Researcher: Which part of the target does the binder cover, and what does that surface look like?

Modeller: It covers one face of a helix, where Val7, Glu8, Leu11, Glu12, Leu14 and Ala15 sit, and the loop that follows, Arg17 to Ser19. Lys53, Gly54 and Glu55 line another side, and the tail, Leu78 to Lys80, completes the patch. So there is a greasy centre around Leu11, Ala15 and Leu78, with charged residues around it.

Researcher: The target is a DUF3253 domain-containing protein from Pseudomonadota, possibly just one domain of it. The binder is a nanobody, numbered here straight along its chain rather than by an antibody scheme.
Target sequence: MTSTRYVERILELLAQRDSGKPICPSEVLPVEERKDKVKMEEVREAARGLERKGEIEITQKGRAVDPKSIKGPIRLRLKK
Starting nanobody: EVQLVESGGGLVQAGGSLRLSCVASGIDLSLHMLAWYRQPPGNERDWVATIYFEHLLYADSVKGRFTVSRDNAKNTLYLQMNSLEPEDTATYYCWDNNSGIWGQGTLVTVSS

This is the structural model for those sequences.
């Protein structure tokens, strides 16, 4: 249930972002929740689910990356 | 040339219904994230609904009243608008997020 809400929120943010522009995973959470590491990991898991389905890309420094080898900050964007 | 062309707008009484269409040419929309936006008179353009694969997403103001859908064989995006309110008065635009292309808009006027 929480994962489904995060999937919807990711897509809502991407839907309202300029074409080709990414979002940060923290944008999914209210400002006061962004320090919650459990919730942030749930958001990242939702993003990985979308990436596995081919619906988004997970990127670092503008490059699509393998979700299993990710270190550091990521961005989410629509798949081309 | 790639074009998105909206149609189906018009004048309707409050409580009524309209169905908007957005037909694409020069581009295949079937795997794209597609959206409806609206711009009320004198206001900024607001997101209304998005369809992307099986995901149907709606602004809170239209949930339960509007339904977005697509017909990939006709390369067409639809917006079914029911229980219309005067606050729904706006020019409605379709948008293909993947290409960044907007339609030219169709005017919907809801009278009380």
């Amino acid at each position: 249930m929480t994962s489904t809400r995060y999937v919807e929120r990711i897509l809502e943010l991407l839907a309202q972002r300029d074409s080709g522009k990414p979002i940060c995973p923290s944008e999914v959470l209210p400002v006061e929740e962004r320090k919650d590491k459990v919730k942030m990991e749930e958001v990242r898991e939702a993003a990985r689910g979308l990436e596995r389905k081919g619906e988004i890309e997970i990127t670092q420094k503008g490059r699509a990356v393998d979700p299993k080898s990710i270190k550091g900050p990521i961005r989410l964007r629509l798949k081309k | 040339e790639v074009q998105l062309v909206e149609s189906g707008g018009g004048l309707v009484q409050a409580g009524g219904s309209l169905r908007l269409s957005c037909v694409a040419s020069g581009i295949d929309l079937s795997l794209h994230m597609l959206a409806w936006y609206r711009q009320p008179p004198g206001n900024e353009r607001d997101w209304v609904a998005t369809i992307y694969f099986e995901h149907l997403l709606y602004a809170d103001s239209v949930k339960g009243r509007f339904t977005v859908s697509r017909d990939n064989a006709k390369n067409t995006l639809y917006l079914q608008m029911n229980s219309l309110e005067p606050e729904d008065t706006a020019t409605y635009y379709c948008w293909d997020n993947n290409s960044g292309i907007w339609g030219q808009g169709t005017l919907v006027t809801v009278s009380s």

Modeller: That nanobody is the first parent. Its Met33, Tyr52 and Leu57 pack on the greasy centre, Glu54 pairs with the target's Lys53, and Asn97 bonds to the loop. Structures and verdicts alike are computed by a model, not measured; whether any of these designs binds is unknown.

Researcher: Start with CDR2, the middle loop: Y52M + E54Y + L57Y. What is the expected affinity change?

Modeller: A large predicted decrease, so the parent stays. In the parent, Tyr52 packs on the target's Leu11, Glu55 and Leu78, Glu54 forms a salt bridge with Lys53, and Leu57 packs on Glu8, Leu11 and Glu12. The variant has no trustworthy pose, so its new contacts can't be read. Losing the negative charge opposite Lys53 may contribute, but the three changes aren't separated.

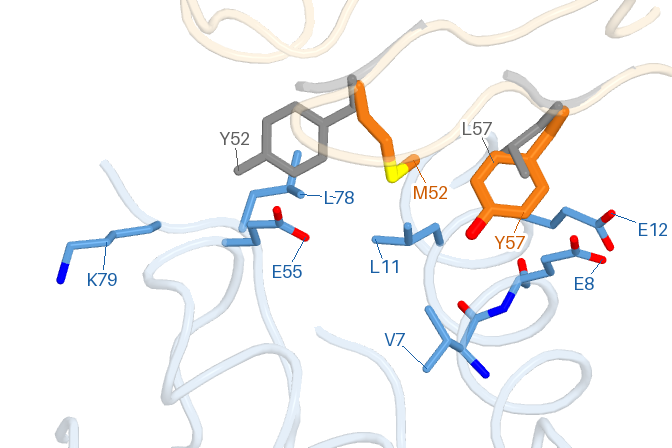
Y52M and L57Y laid onto the earlier design's pose, with the old side chains gray, the new ones orange and target residues, including Leu11, Glu55 and Leu78, blue. Throughout, dashed lines are the polar contacts of just the one model drawn; only those that persist from model to model count as bonds in the text.

Researcher: Now CDR3, with N97F + N98Y. Does the pair help, hurt, or do neither?

Modeller: It hurts, by the prediction, and the parent is kept. Asn97 bonds to the backbone of the target's Leu14 and, through its own backbone, to Ser19, while packing on Leu78. Phe97 packs on Ala15, Ser19 and Leu78 but makes neither bond. Tyr98 adds little, and the binder's Trp95 loses Ser19. Probably the greasy ring can't replace the polar side chain's bond.

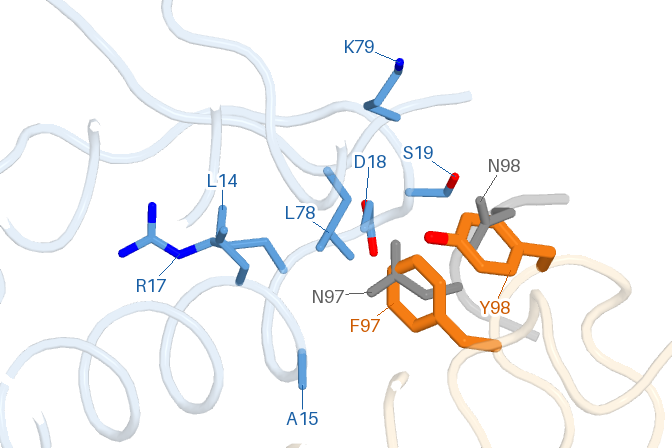
N97F and N98Y beside the target's Leu14, Ala15, Ser19 and Leu78.

Researcher: M33E + W95M touches CDR1 and CDR3. Harmful or helpful to the complex?

Modeller: Harmful, and heavily so in the model; the parent is unchanged. Met33 packs on the target's Leu11, Ala15 and Leu78, and Trp95 on Ser19. The variant's pose is too uncertain to read. A charged glutamate likely suits that greasy pocket badly, though the Trp95 change could share the blame.

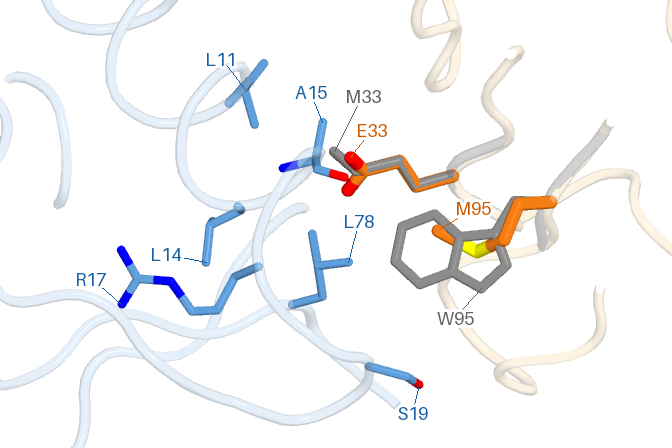
M33E and W95M laid onto the earlier design's pose, near the target's Leu11, Ala15, Ser19 and Leu78.

Researcher: What does H55Y + N97H do to binding?

Modeller: It weakens predicted binding, so neither change is kept. That is surprising from the contacts. Tyr55 keeps Leu11 and Glu55 and adds the target's Val7, Leu50 and Lys53. His97 keeps both of Asn97's bonds and adds one to the backbone of Arg17. The only listed loss is Trp95's packing on Ser19, which hardly explains the result.

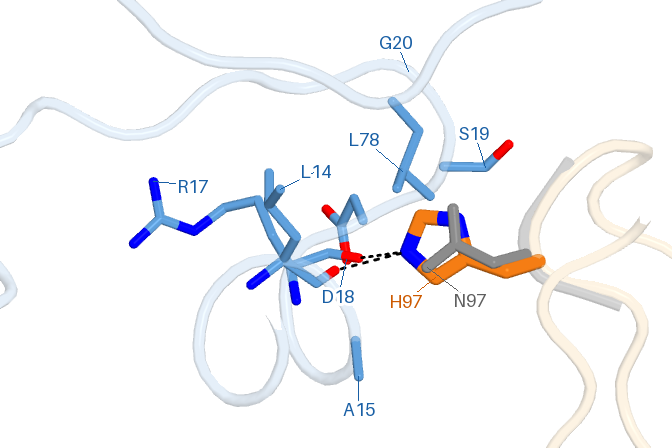
N97H beside the target's Leu14, Ala15, Arg17, Ser19 and Leu78.

Researcher: Then D28T + F53K + H55Y, still on the original parent. Stronger or weaker?

Modeller: Weaker, as predicted, and the parent holds. Position 28 has no steady contact with the target before or after. Lys53 of the binder still packs on the target's Glu55, as Phe53 did, and Tyr55 again reaches Val7 and Lys53. Trp47 even gains Glu12. The contacts don't account for the drop; all that can be said is that extra contacts don't guarantee a better prediction.

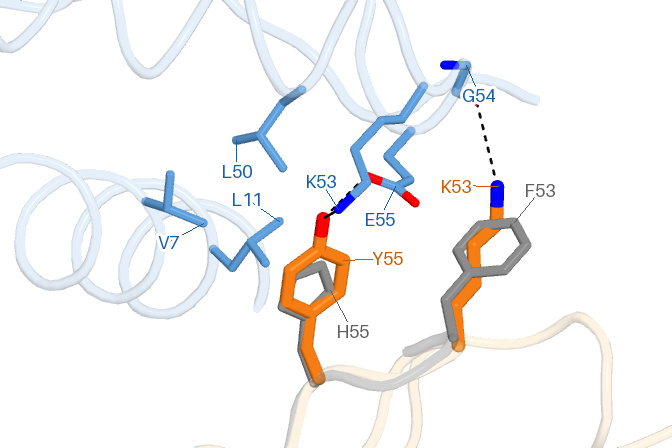
H55Y and F53K near the target's Val7, Leu11, Lys53 and Glu55.

Researcher: N97H returns, this time with L34M in CDR1. What affinity change is expected?

Modeller: An increase, by the prediction, and both changes carry forward into a new parent. His97 bonds to the backbones of the target's Leu14 and Arg17, keeps its own backbone bond to Ser19, and packs on Ala15 and Leu78. Position 34 has no steady target contact either way. Some framework contacts vanish, as does Met33's with Leu11. The extra polar reach of histidine may outweigh them, but L34M's share is unknown.

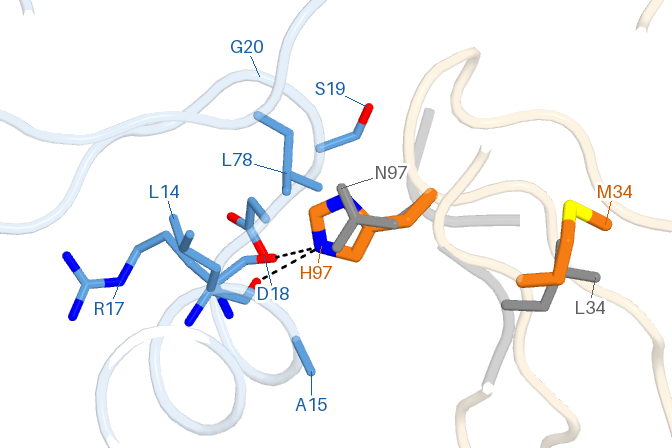
N97H and L34M, with the target's Leu14, Ala15, Arg17, Ser19 and Leu78.

Researcher: On that parent, rate F53G + H97Y: helps, hurts, or neutral?

Modeller: Hurts, with a large predicted loss, so the parent stays. Phe53 packs on the target's Glu55, and glycine has no side chain to do that. His97's bonds to the loop are also put at risk by tyrosine. No dependable pose emerges, so the two effects can't be told apart.

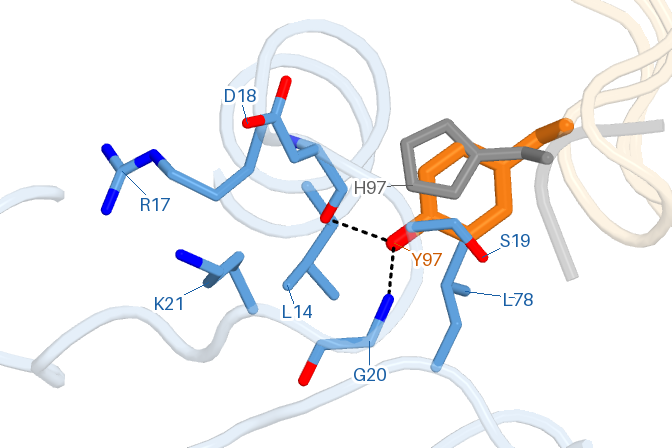
H97Y near the target's Leu14, Arg17, Ser19 and Leu78.

Researcher: Is M33Y + T50F + H97I harmful or helpful to the complex?

Modeller: Harmful, again by a wide predicted margin, and the parent is retained. Met33 packs on the target's Ala15 and Leu78, Thr50 only grazes Ala15, and His97 bonds to the loop. The new pose can't be relied on. One likely factor is that isoleucine's side chain can't hydrogen-bond as histidine's does, but three changes arrive together.

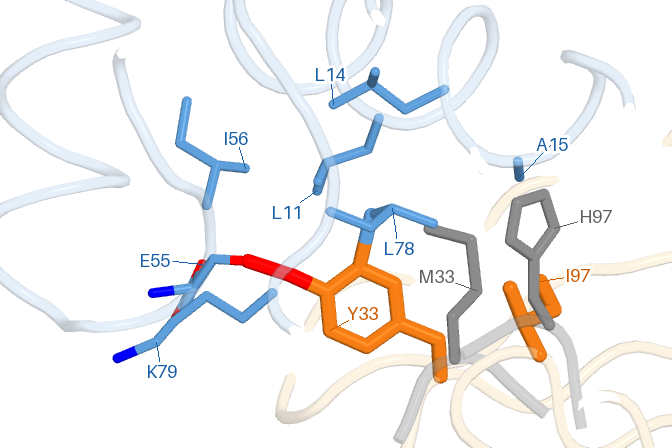
H97I and M33Y near the target's Leu11, Leu14, Ala15 and Leu78.

Researcher: A single change next, Y52K. What does it do to binding?

Modeller: It weakens predicted binding severely, and the parent remains. With nothing else altered, the loss belongs to this position. Tyr52 lies across the target's Leu11, Glu55 and Leu78 and bonds to Glu55's backbone. The lysine variant has no reliable pose. Swapping an aromatic ring for a charged chain probably costs the packing on the two leucines, even with Glu55 nearby.

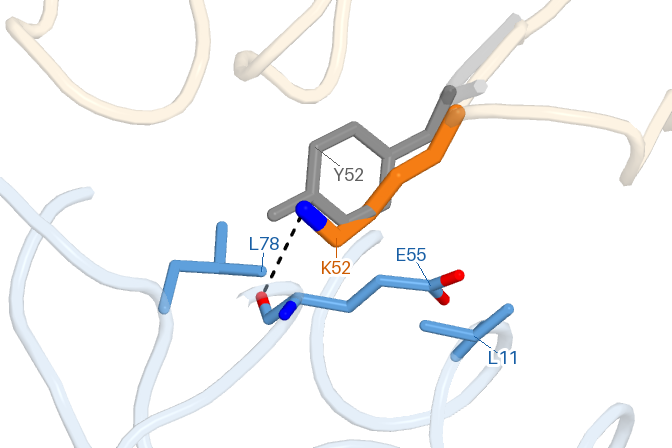
Y52K beside the target's Leu11, Glu55 and Leu78.

Researcher: Another single change, G100Y, in CDR3 near the target's Ser19. Which word fits, stronger or weaker?

Modeller: Weaker in the model, so Gly100 stays. Tyr100 does gain a hydrogen bond to the target's Asp18 and packs on Asp18 and Ser19. But His97 loses its backbone bond to Ser19 and its packing on Leu78, and Asn98 loses its bond to Lys79's backbone. The bulky side chain seems to disturb its neighbours more than it contributes.

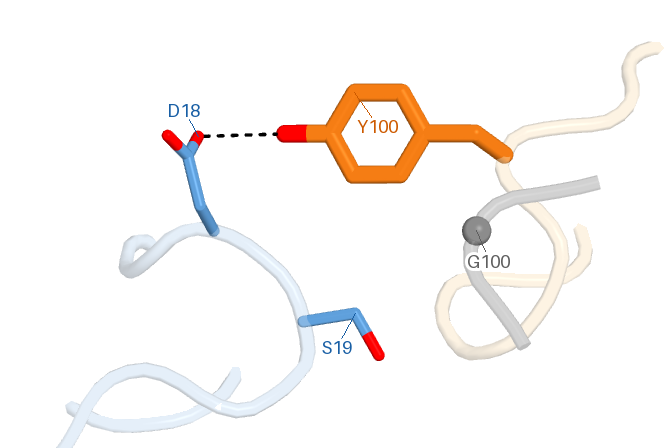
G100Y beside the target's Asp18 and Ser19.

Researcher: H55Y + H97N puts asparagine back at 97. What is the expected affinity change?

Modeller: A predicted decrease, with the parent kept. Tyr55 again touches more of the target, including Val7, Leu50 and Lys53. Asn97 keeps its bonds to Leu14 and Ser19 but gives up the one to Arg17's backbone and the packing on Ala15. Losing histidine's wider reach may matter, but the pair doesn't isolate it.

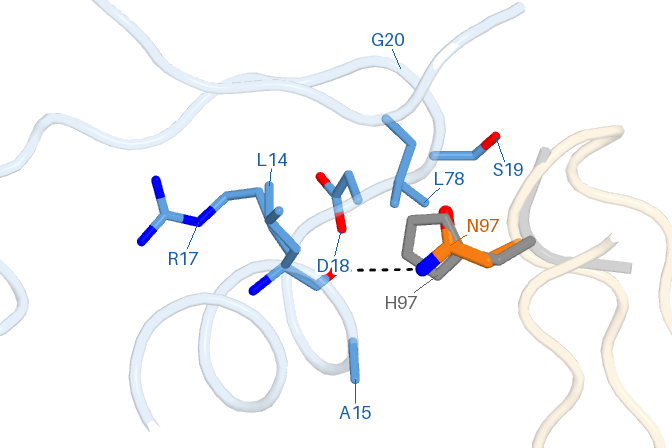
H97N near the target's Leu14, Ala15, Arg17, Ser19 and Leu78.

Researcher: H55V + L57I + N98Y covers both CDR2 and CDR3. Helps, hurts, or neutral?

Modeller: Hurts, and the predicted loss is large; the parent stands. His55 packs on the target's Leu11 and bonds to Glu55, Leu57 packs on Glu12, and Asn98 bonds to Lys79's backbone. No pose is clear enough to show what replaces them. Valine's side chain can't make a hydrogen bond to Glu55, which is one plausible cost among three changes.

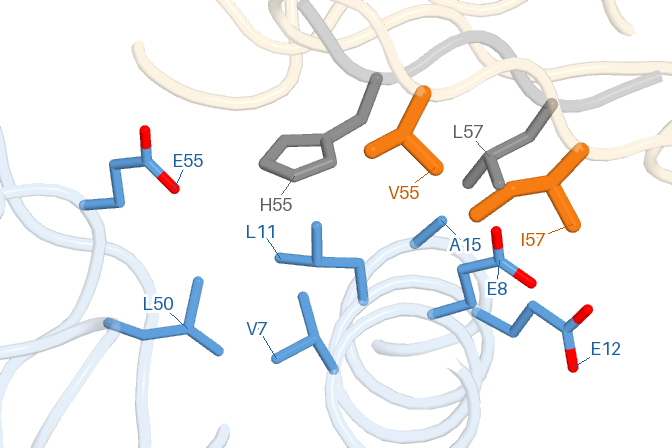
H55V and L57I near the target's Leu11, Glu12 and Glu55.

Researcher: Back to position 52 with Y52F alone, which removes only the hydroxyl. Harmful or helpful?

Modeller: Helpful, according to the prediction, and Phe52 joins the parent. The bond to the backbone of the target's Glu55 goes, but the ring still packs on Leu11, Glu55 and Leu78. Nearby, Met33 gains Leu14, His97 gains Ser19 and Asn98 gains Leu78. The inference is that the ring's packing matters more here than the hydroxyl's bond.

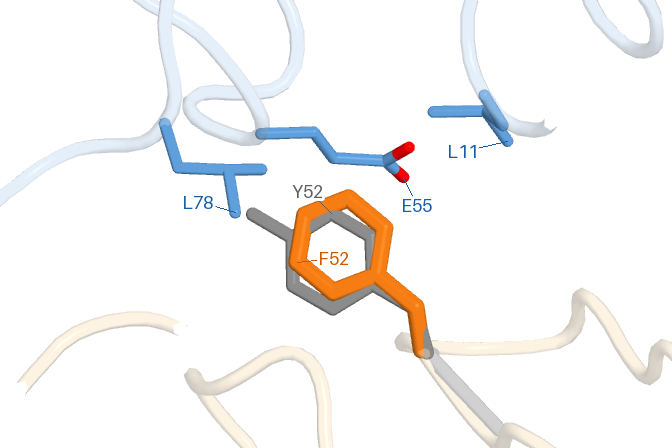
Y52F beside the target's Leu11, Glu55 and Leu78.

Researcher: With Phe52 in place, what does F53Y + E54L + H97Y do to binding?

Modeller: It weakens predicted binding by a large margin, so the parent is unchanged. This time the pose is readable. Tyr53 still packs on the target's Glu55, but Leu54 has no steady contact where Glu54 had a salt bridge with Lys53. Tyr97 keeps only Ala15, losing every loop bond His97 made. Those lost polar contacts probably drive the drop, in shares that can't be assigned.

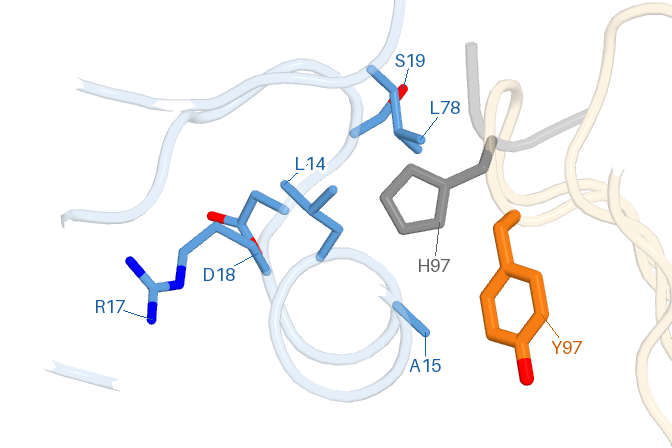
H97Y beside the target's Leu14, Ala15, Arg17, Ser19 and Leu78.

Researcher: L29I + L57W + S99N spans all three loops. Stronger or weaker?

Modeller: Stronger, as predicted, and all three changes are carried forward. Leu57 packs only on the target's Glu12; Trp57 packs on Leu11 instead and hydrogen-bonds to Glu8. Position 29 has no steady contact, and Asn99 merely brushes Ser19 and Lys80. Tryptophan, both greasy and able to hydrogen-bond, plausibly suits this mixed spot, though the trio is untested apart.

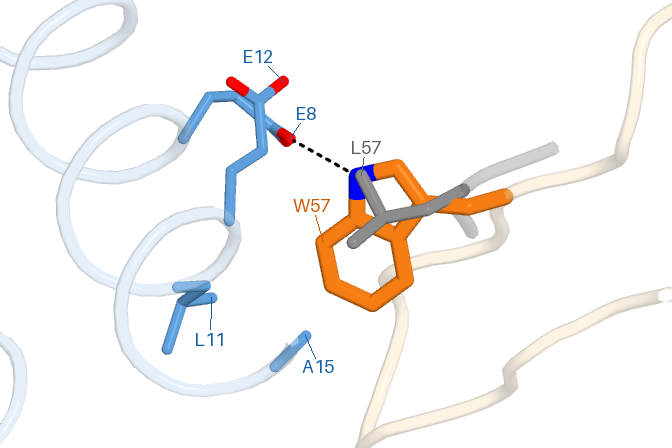
L57W near the target's Glu8, Leu11, Glu12 and Ala15.

Researcher: H97N on its own, then, in this newest parent. What affinity change is expected?

Modeller: A decrease, by the prediction, so His97 stays. Here the cause is isolated to one position. His97 bonds to the backbones of the target's Leu14, Ala15 and Arg17; Asn97 keeps only the one to Ala15. Its own backbone bond to Ser19 and its packing on Leu78 survive, but packing on Ala15 is lost. Asparagine's smaller side chain probably reaches less of the loop.

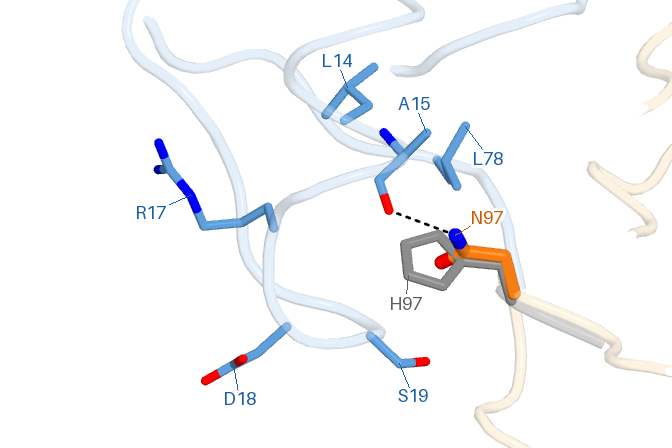
H97N beside the target's Leu14, Ala15, Arg17, Ser19 and Leu78.

Researcher: And F52A + F53H + N99E: helps, hurts, or neutral?

Modeller: Hurts, in the model's estimate, and the parent is kept. Ala52 only skims the target's Leu11 and Glu55, where Phe52 packed on both and on Leu78. His53 still packs on Glu55, and Glu99 touches no more than Asn99 did. His55 loses its bond to Glu55, while Trp57 gains Glu12. Shrinking the ring at 52 is the likeliest cost, though not an isolated one.

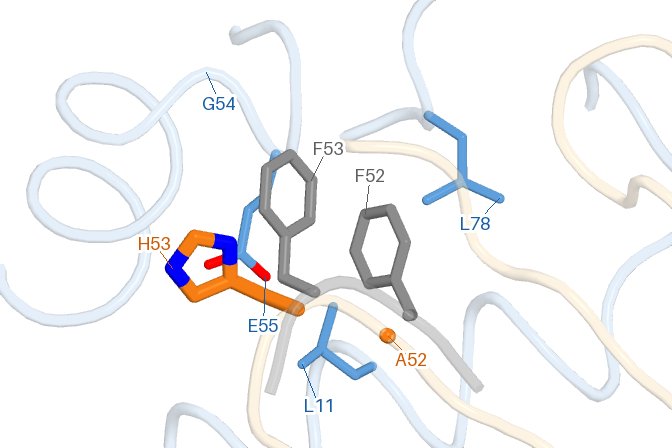
F52A and F53H near the target's Leu11, Glu55 and Leu78.

Researcher: So which design stands as the best overall?

Modeller: The parent from L29I + L57W + S99N, which also carries L34M, N97H and Y52F. Its predicted binding is far stronger than the starting nanobody's.
Best design: EVQLVESGGGLVQAGGSLRLSCVASGIDISLHMMAWYRQPPGNERDWVATIFFEHLWYADSVKGRFTVSRDNAKNTLYLQMNSLEPEDTATYYCWDHNNGIWGQGTLVTVSS

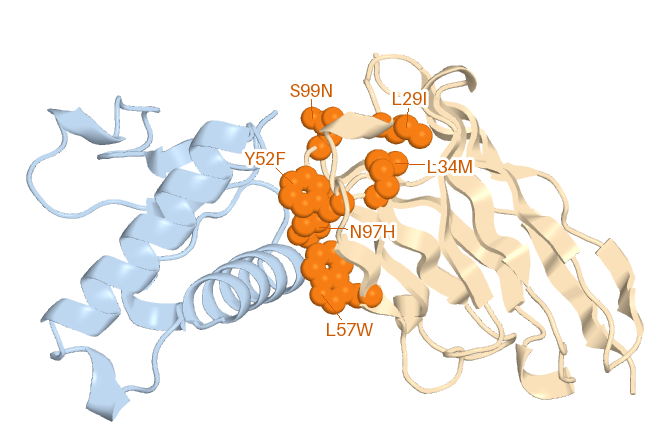
The whole final complex, with the target pale blue, the binder pale orange and the side chains that differ from the start shown as orange spheres.

Researcher: What does this target want from a binder?

Modeller: Above all, the predictions favor an aromatic, greasy side chain at 52, over the target's Leu11 and Leu78. Phenylalanine does better than tyrosine, and lysine alone is very costly. At 97 they favor histidine, which bonds along the Leu14 to Arg17 backbone. Asparagine alone is worse there, and variants with phenylalanine, tyrosine or isoleucine also fall short, though always with other changes. Gly100 should stay small, since tyrosine alone lowers the prediction despite new contacts.

Researcher: And where is the evidence less direct?

Modeller: At the positions changed only in company. Keeping Glu54 opposite the target's Lys53 looks wise, as does keeping Met33 in the greasy centre and Phe53 against Glu55. His55 also seems worth keeping: every variant with tyrosine there scores worse despite added contacts, for reasons the contacts don't show. Tryptophan at 57 arrives with a gain, while tyrosine and isoleucine appear only in poor combinations. Asn98 and Trp95 are best left alone for similar reasons. The things to avoid are charge in the greasy centre, loss of the polar bonds to the loop, and counting contacts as if more were always better.